Engineer: The target is a helix-turn-helix conjugative transposon-like domain-containing protein from Bacillales.

Target sequence: MSKELVALVEKSKYDDTALLDVIQFFEPKLKNCLYQTHPIYREDLRQDLTIILIKTIKKYDVHSVPGFWEMKNRFSNP

Starting minibinder: MYRRLFRSFFSEEREALREAFSRPEEEMSRRERERREAGWRFVLLVLGRLLGVLLAFLEGRDPEEAAEEVLRELFREAAR

Folding the sequences together gives this model.
Amino acid sequence: MSKELVALVEKSKYDDTALLDVIQFFEPKLKNCLYQTHPIYREDLRQDLTIILIKTIKKYDVHSVPGFWEMKNRFSNP
Amino acid sequence: MYRRLFRSFFSEEREALREAFSRPEEEMSRRERERREAGWRFVLLVLGRLLGVLLAFLEGRDPEEAAEEVLRELFREAAR
């Protein structure tokens, strides 16, 4: 799962089908966010969520040296 | 609201993160560890930002500040 996701994120930088697959992976969480709001605001929220999702996918450096343990230390020991 | 949303939104990820912290990387190759960490880092980053946008929408908060707070809480719980 996470191994395939990393490959899709790498590919998404130049392949729109891969980008859509990553977005689809997060669809249940997008729906969760939308259902926290009244139906009349959901389209505006969907746009905002989609924008930040795409930005995050495009900016993510899969080959980044800082790893899981570095994030743990950064957020565990503020 | 934030704590309710936090628990609901991250329920499965909290368990997976806790398991990841309790299993040291003793028997994994460096490459396998790095890719697993990159995958989880990405998932948590995305989820934190999605919740941050939601909180900004609901409470008038700054989305980046809210996302950082969410991630800080998530990793703090996992470290226990």

Analyst: All structures and binding effects discussed here are computed predictions, not measurements.

Engineer: The first trial is V46D/L47A, in binder helix 2. Val46 touches the target's Phe26, Leu53 and Thr56, and Leu47 its Phe26 and Lys29. How does the pair change affinity?

Analyst: It probably lowers it sharply, so the starting design remains the baseline. No reliable bound structure emerges. Burying a charged aspartate among hydrophobic side chains is a plausible cause, though the edits aren't separated.

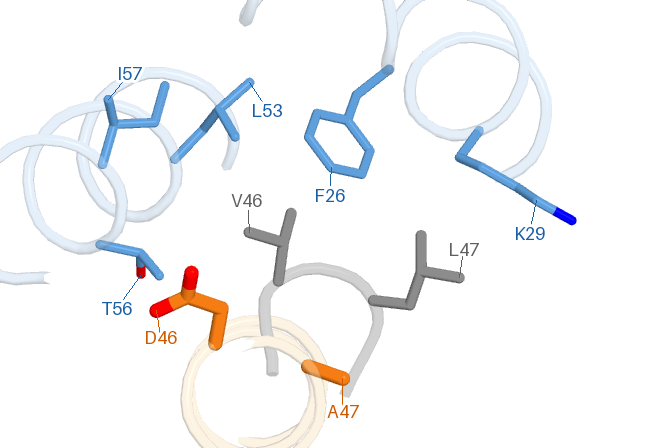
V46D/L47A laid onto the earlier pose near target Phe26, Lys29 and Leu53, with old side chains gray, new ones orange and target residues blue. Only one of the repeated predictions is pictured each time, with dashes for its possible hydrogen bonds; the description keeps to bonds found in a majority of the models.

Engineer: Binder Leu54, in helix 2, meets target Cys33 and Gln36. Binder Phe75, in helix 3, meets the target's Phe68, Met71, Lys72 and Phe75. What's your best estimate for L54I/F75M?

Analyst: Binding weakens, by this estimate, and neither edit stays. The binder's placement is too uncertain for contacts to explain why.

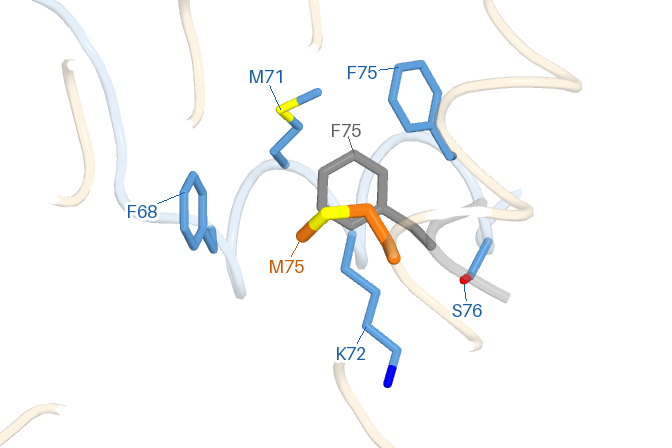
F75M beside target Phe68, Met71, Lys72 and Phe75.

Engineer: In binder helix 2, Val53 touches target Asp48, Leu49 and Ile52, while Leu58 grazes target Gln36 and Thr37. Does V53Y/L58Y do anything to binding?

Analyst: Yes, it's predicted to weaken it, so the baseline stands. Binder Tyr53 keeps only target Ile52, and Tyr58 finds no lasting partner. The rings may be too bulky for this stretch.

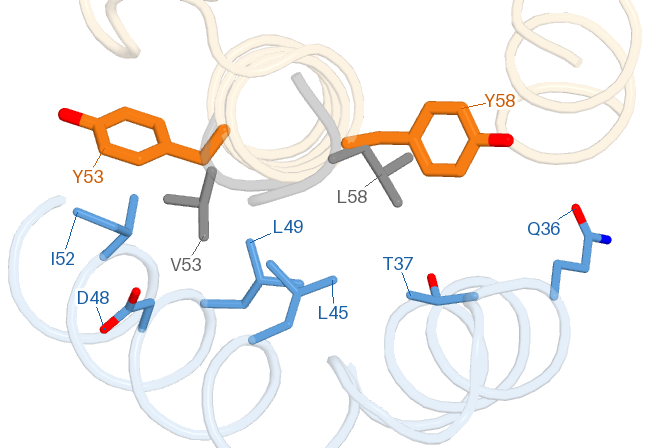
V53Y/L58Y with target Gln36, Thr37, Asp48, Leu49 and Ile52.

Engineer: Binder Glu13, in helix 1, forms a salt bridge with target Lys29. Binder Arg49, in helix 2, lies against target Ile52 and Thr56, hydrogen-bonding to the latter. Can I order E13D/R49F without worrying about losing binding?

Analyst: No, binding likely drops steeply, and the complex can't be modelled with confidence. Aspartate may be too short for the bridge, and phenylalanine can't make arginine's hydrogen bond. Either could matter, and both are discarded.

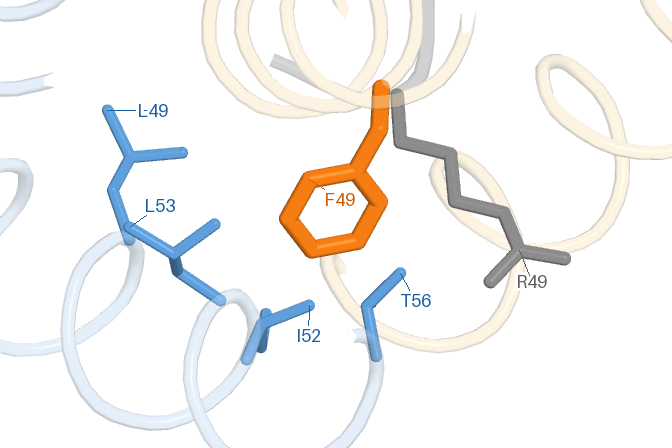
R49F near target Ile52 and Thr56.

Engineer: Binder Leu45, in helix 2, rests against target Thr56 and Tyr60. Can L45I out-bind the baseline?

Analyst: No, it's predicted to roughly tie, so leucine stays. Isoleucine keeps target Tyr60 and trades Thr56 for Met71, which suggests one hydrophobic contact substitutes for another.

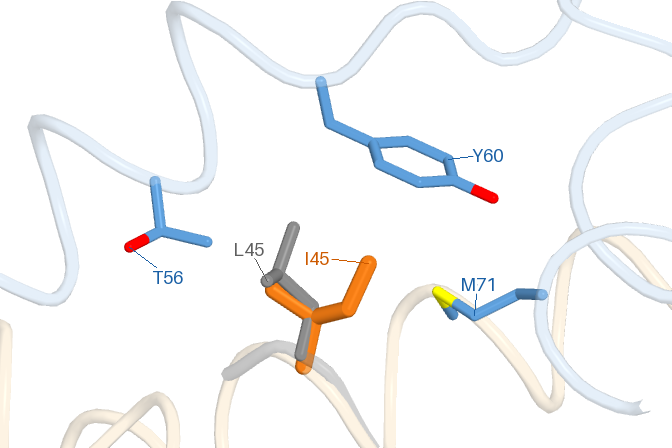
L45I among target Thr56, Tyr60 and Met71.

Engineer: Binder Arg4, in helix 1, has no stable target contact, and Ala79, in the binder's tail, just brushes target Lys72. How does R4H/A79D change affinity?

Analyst: It probably leaves it about unchanged, and isn't adopted. Neither new residue engages the target, and presumably the old ones had little to lose.

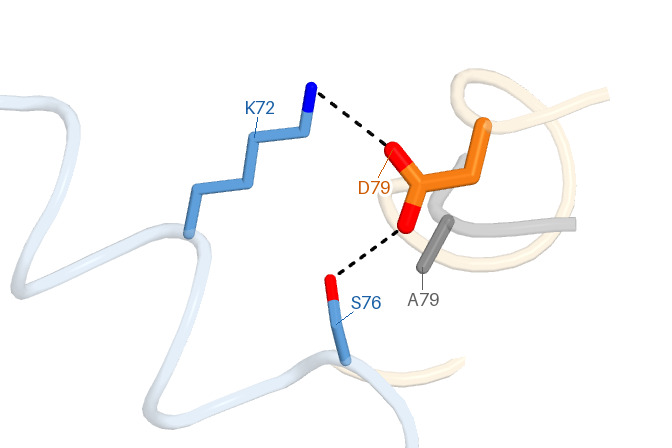
A79D near target Lys72 and Ser76.

Engineer: Binder Arg41, in helix 2, touches target Tyr60 and Met71 and hydrogen-bonds to the backbone of Pro66. Binder Leu71, in helix 3, touches target Phe75. Would you estimate that R41A/L71N strengthens, weakens or preserves binding?

Analyst: It roughly preserves it, by this estimate, leaving the baseline in place. Binder Ala41 meets target Phe68, Asn71 disengages, and Arg49 loses its hydrogen bond. The two original side chains seem dispensable here.

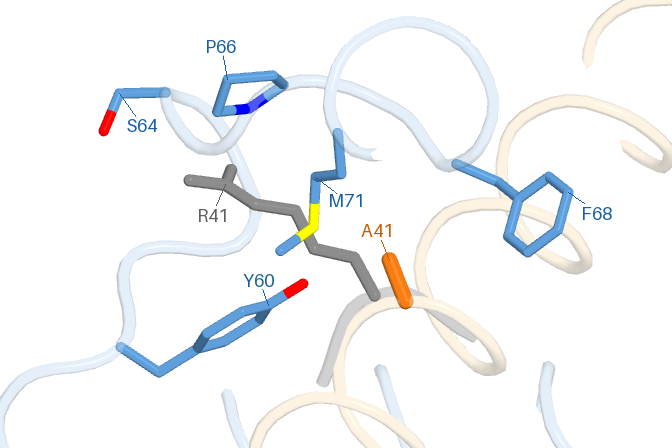
R41A with target Tyr60, Pro66, Phe68 and Met71.

Engineer: R41A/F42L pairs the same arginine edit with one at its neighbor, Phe42, which contacts the target's Leu5, Val9, Val22, Phe26, Ile57 and Tyr60. Does that do anything to binding?

Analyst: Yes, it's predicted to strengthen it, and this becomes the baseline. Binder Leu42 keeps target Leu5, Val9 and Tyr60, while Ala41 only skims the surface. Elsewhere, binder Met28 gains target Phe68 and Trp69, and binder Glu32 gains target Gly67, though some other contacts go. Smaller side chains may let the binder settle differently, but neither edit can take sole credit.

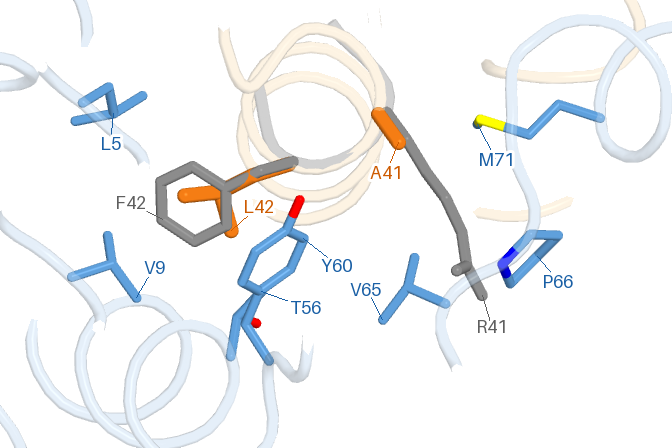
R41A/F42L with target Leu5, Val9, Tyr60 and Met71.

Engineer: Binder Arg49 still touches target Ile52 and hydrogen-bonds to Thr56. Can I order R49V without risking binding?

Analyst: No, binding likely falls a long way, so arginine stays. There's no dependable pose to inspect, but short, nonpolar valine presumably lacks both the reach and the polar tip this site favors.

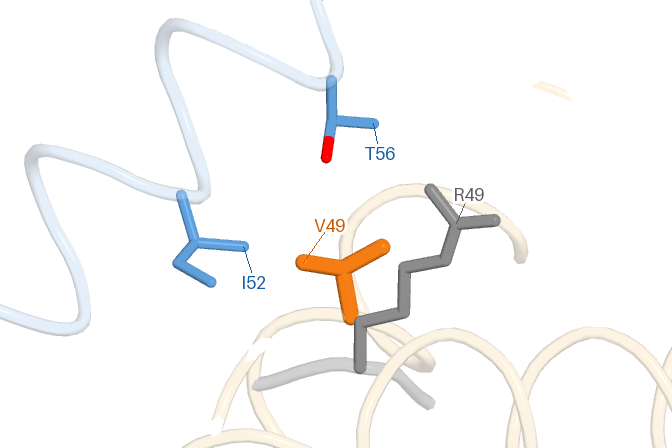
R49V beside target Ile52 and Thr56.

Engineer: R49V/L71M repeats that edit and also changes binder Leu71, which sits against target Phe75. Can this variant out-bind the baseline?

Analyst: No, it's predicted to fall far short and is dropped. The binder shifts, with Val49 hardly reaching target Ile52 and Thr56, and binder Met71 meeting target Lys59. Methionine apparently can't make up for the missing arginine.

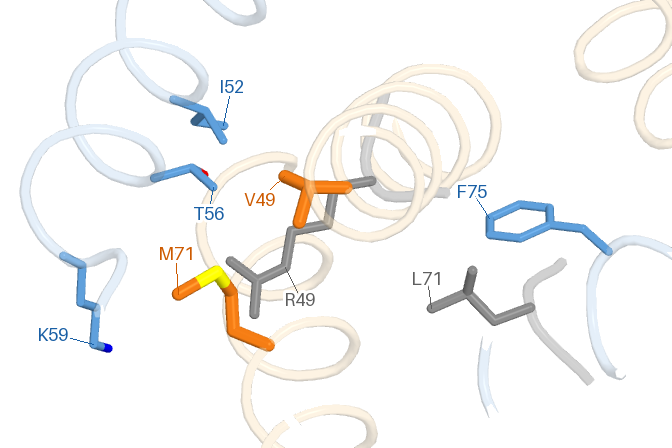
R49V/L71M with target Ile52, Thr56, Lys59 and Phe75.

Engineer: Binder Phe75 sits among the target's Phe68, Met71, Lys72 and Phe75. How does F75W change affinity?

Analyst: It probably lowers it, so phenylalanine stays. Tryptophan loses target Met71, and the binder's Ala20 and Met28 come off target Phe68. The larger ring may fit less deeply and nudge the surrounding interface.

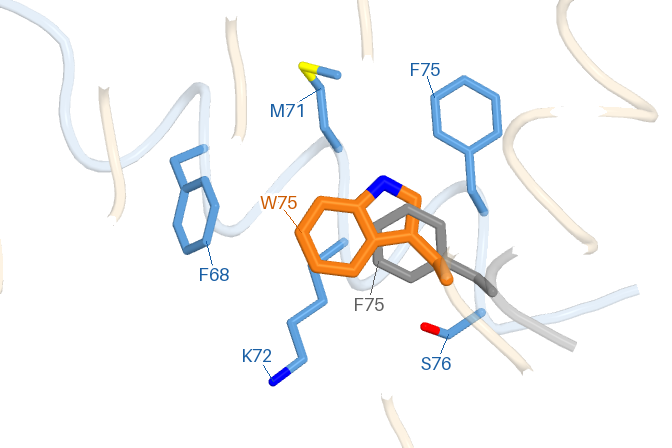
F75W among target Phe68, Met71, Lys72 and Phe75.

Engineer: Binder Leu47 touches target Phe26 and Lys29, while the tail's Ala79 now has no consistent partner. What's your best estimate for L47A/A79L?

Analyst: Binding strengthens, by this estimate, and both edits join the baseline. Ala47 only grazes target Lys29, but Leu79 reaches target Phe68 and Trp69, and binder Glu37 gains a hydrogen bond to that tryptophan. Covering the aromatic patch plausibly outweighs the loss at 47, though the edits aren't isolated. Tolerance of L47A here also points toward V46D as the first trial's problem.

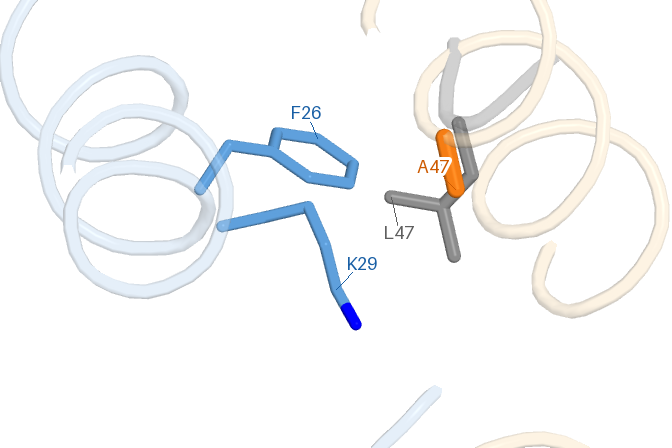
L47A near target Phe26 and Lys29.

Engineer: Binder Phe21, in helix 1, also lies against target Phe68 and Trp69. Does F21W do anything to binding at all?

Analyst: Yes, it's predicted to weaken it greatly, and it isn't kept. Trp21 has the same partners, but backbone hydrogen bonds from binder Phe75, Arg76 and Ala78 to target Lys72 disappear. The extra bulk may displace the end of helix 3.

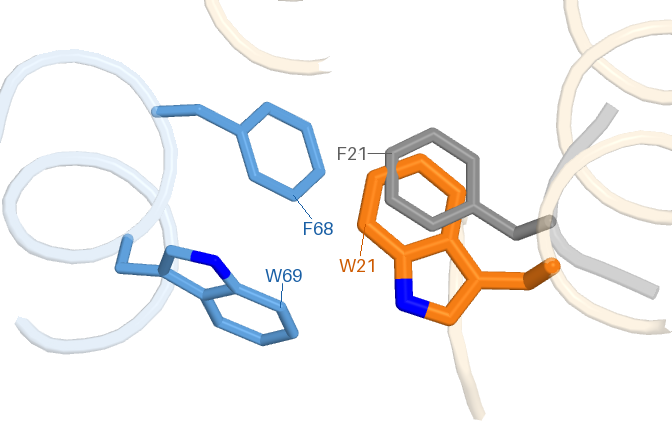
F21W beside target Phe68 and Trp69.

Engineer: Binder Leu45 contacts target Thr56 and Tyr60, and binder Leu54 contacts target Cys33 and Gln36. Can I order L45I/L54A without worrying about losing binding?

Analyst: No, binding likely drops sharply, so the baseline holds. Binder Ile45 makes only glancing contact. Ala54 keeps target Cys33 but trades Gln36 for the target's Leu45, and binder Phe57 leaves target Thr37. Since L45I alone is about neutral on an earlier baseline, I suspect the lost bulk at 54.

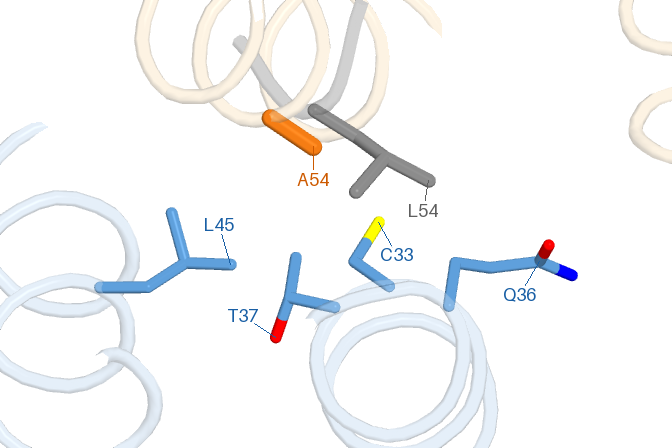
L54A with target Cys33, Gln36, Thr37 and Leu45.

Engineer: The binder's Glu37, in helix 2, and Leu79 both touch target Phe68 and Trp69, with Glu37 hydrogen-bonding to the tryptophan. Can E37A/L79F out-bind the baseline?

Analyst: No, it's expected to fall short and is set aside. Ala37 keeps only target Phe68, Phe79 moves to target Lys72, and the backbone hydrogen bonds to that lysine go. Both edits withdraw from target Trp69, which may explain the loss.

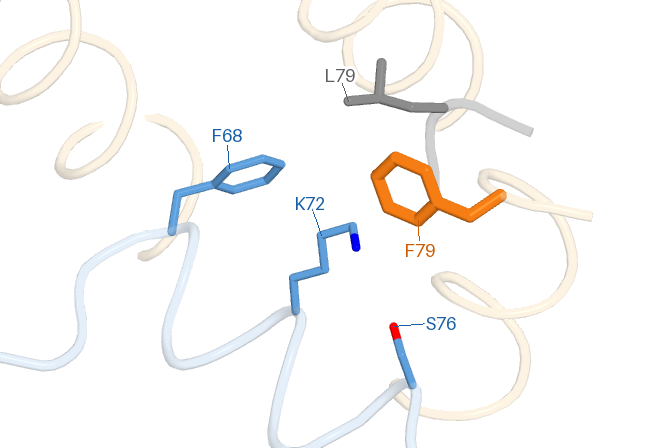
L79F, with the old binder laid onto the new pose, near target Phe68, Lys72 and Ser76.

Engineer: Binder Trp40, in helix 2, makes only faint contact with target Ser2 and Phe68. How does W40L change affinity?

Analyst: It probably raises it, and this becomes the baseline. Leu40 settles against target Ser2. The binder's Ala41 and Leu45 gain target Met71, and its Val43 gains target Phe25, although its Glu37 lets go of the aromatic patch. Removing a large, underused ring may let helix 2 seat better.

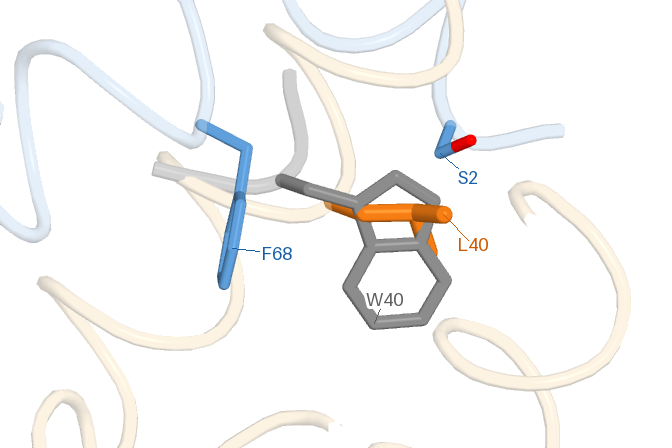
W40L with target Ser2 and Phe68.

Engineer: Binder Arg49 lies along target Ile52 and Thr56 with its hydrogen bond intact, and binder Leu54 still meets target Cys33 and Gln36. What's your best estimate for R49S/L54A?

Analyst: Binding weakens greatly, by this estimate, so neither is kept. Ser49 scarcely reaches its partners, and Ala54 retains only target Cys33. Binder Leu50 and Phe57 also lose target Leu30 and Thr37, respectively. Both replacements are probably too short, though their shares are unclear.

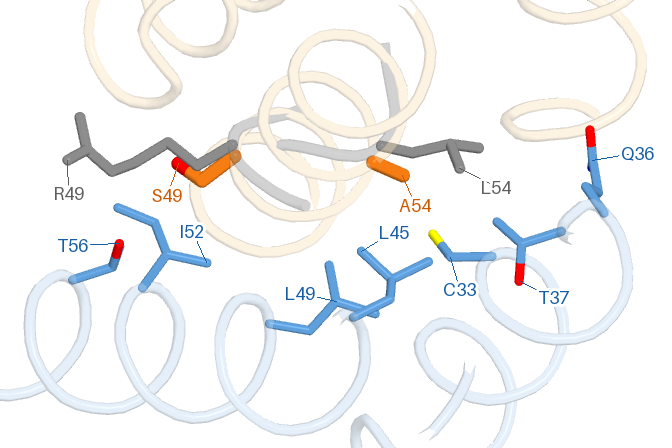
R49S/L54A with target Cys33, Gln36, Ile52 and Thr56.

Engineer: Binder Arg36, in helix 2, makes a backbone hydrogen bond to target Ser2, which binder Leu40 also touches. Does R36E/L40Y do anything to binding?

Analyst: Yes, it's predicted to weaken it severely, so the baseline stays. Glu36 keeps the backbone bond, but Tyr40 turns to target Phe68, and binder Leu45 loses target Met71 and Phe75. A ring at 40 may again hinder seating, although the charge reversal could also contribute.

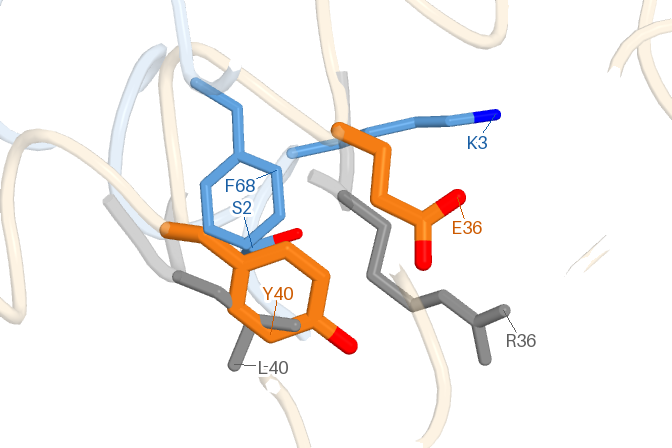
R36E/L40Y near target Ser2, Lys3 and Phe68.

Engineer: Which design comes out best overall?

Analyst: The one carrying W40L/R41A/F42L/L47A/A79L. It's predicted to bind far better than the start, with a confidently modelled interface.

Its sequence: MYRRLFRSFFSEEREALREAFSRPEEEMSRRERERREAGLALVLLVAGRLLGVLLAFLEGRDPEEAAEEVLRELFREALR

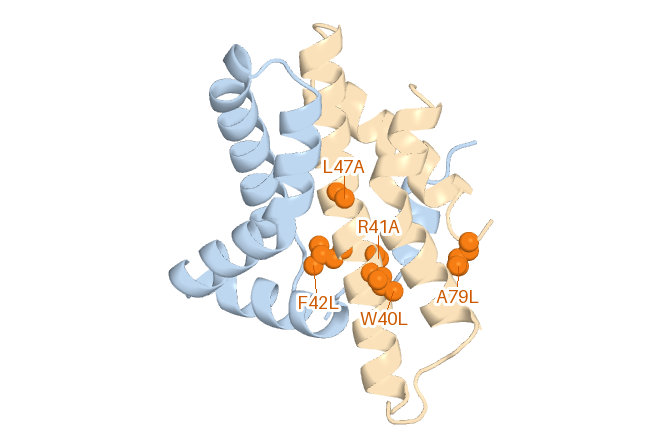
The whole final complex, with the target pale blue, the binder pale orange and side chains that differ from the start as orange spheres.

Engineer: So what does this target want from a binder?

Analyst: The predictions favor a mostly hydrophobic helix 2 with carefully sized side chains. Binder Leu42 meets target Leu5, Val9 and Tyr60, and the binder's Leu45, Val46, Leu50, Val53, Leu54 and Phe57 continue that strip. Arginine at binder position 49 is the polar exception, against target Ile52 and Thr56, and every variant replacing it fares far worse. Binder Glu13 and Arg35 add salt bridges to target Lys29 and Glu10.

They also favor covering target Phe68 and Trp69, with phenylalanine at binder positions 21 and 75 and leucine at 79. Leucine is preferred over tryptophan at 40, and alanine suffices at 41 and 47.

They argue most directly against valine at 49 and tryptophan at 21 or 75. Less certainly, because the edits come in pairs, they disfavor a charge at 46, tyrosine at 40 or 53, and alanine at 54.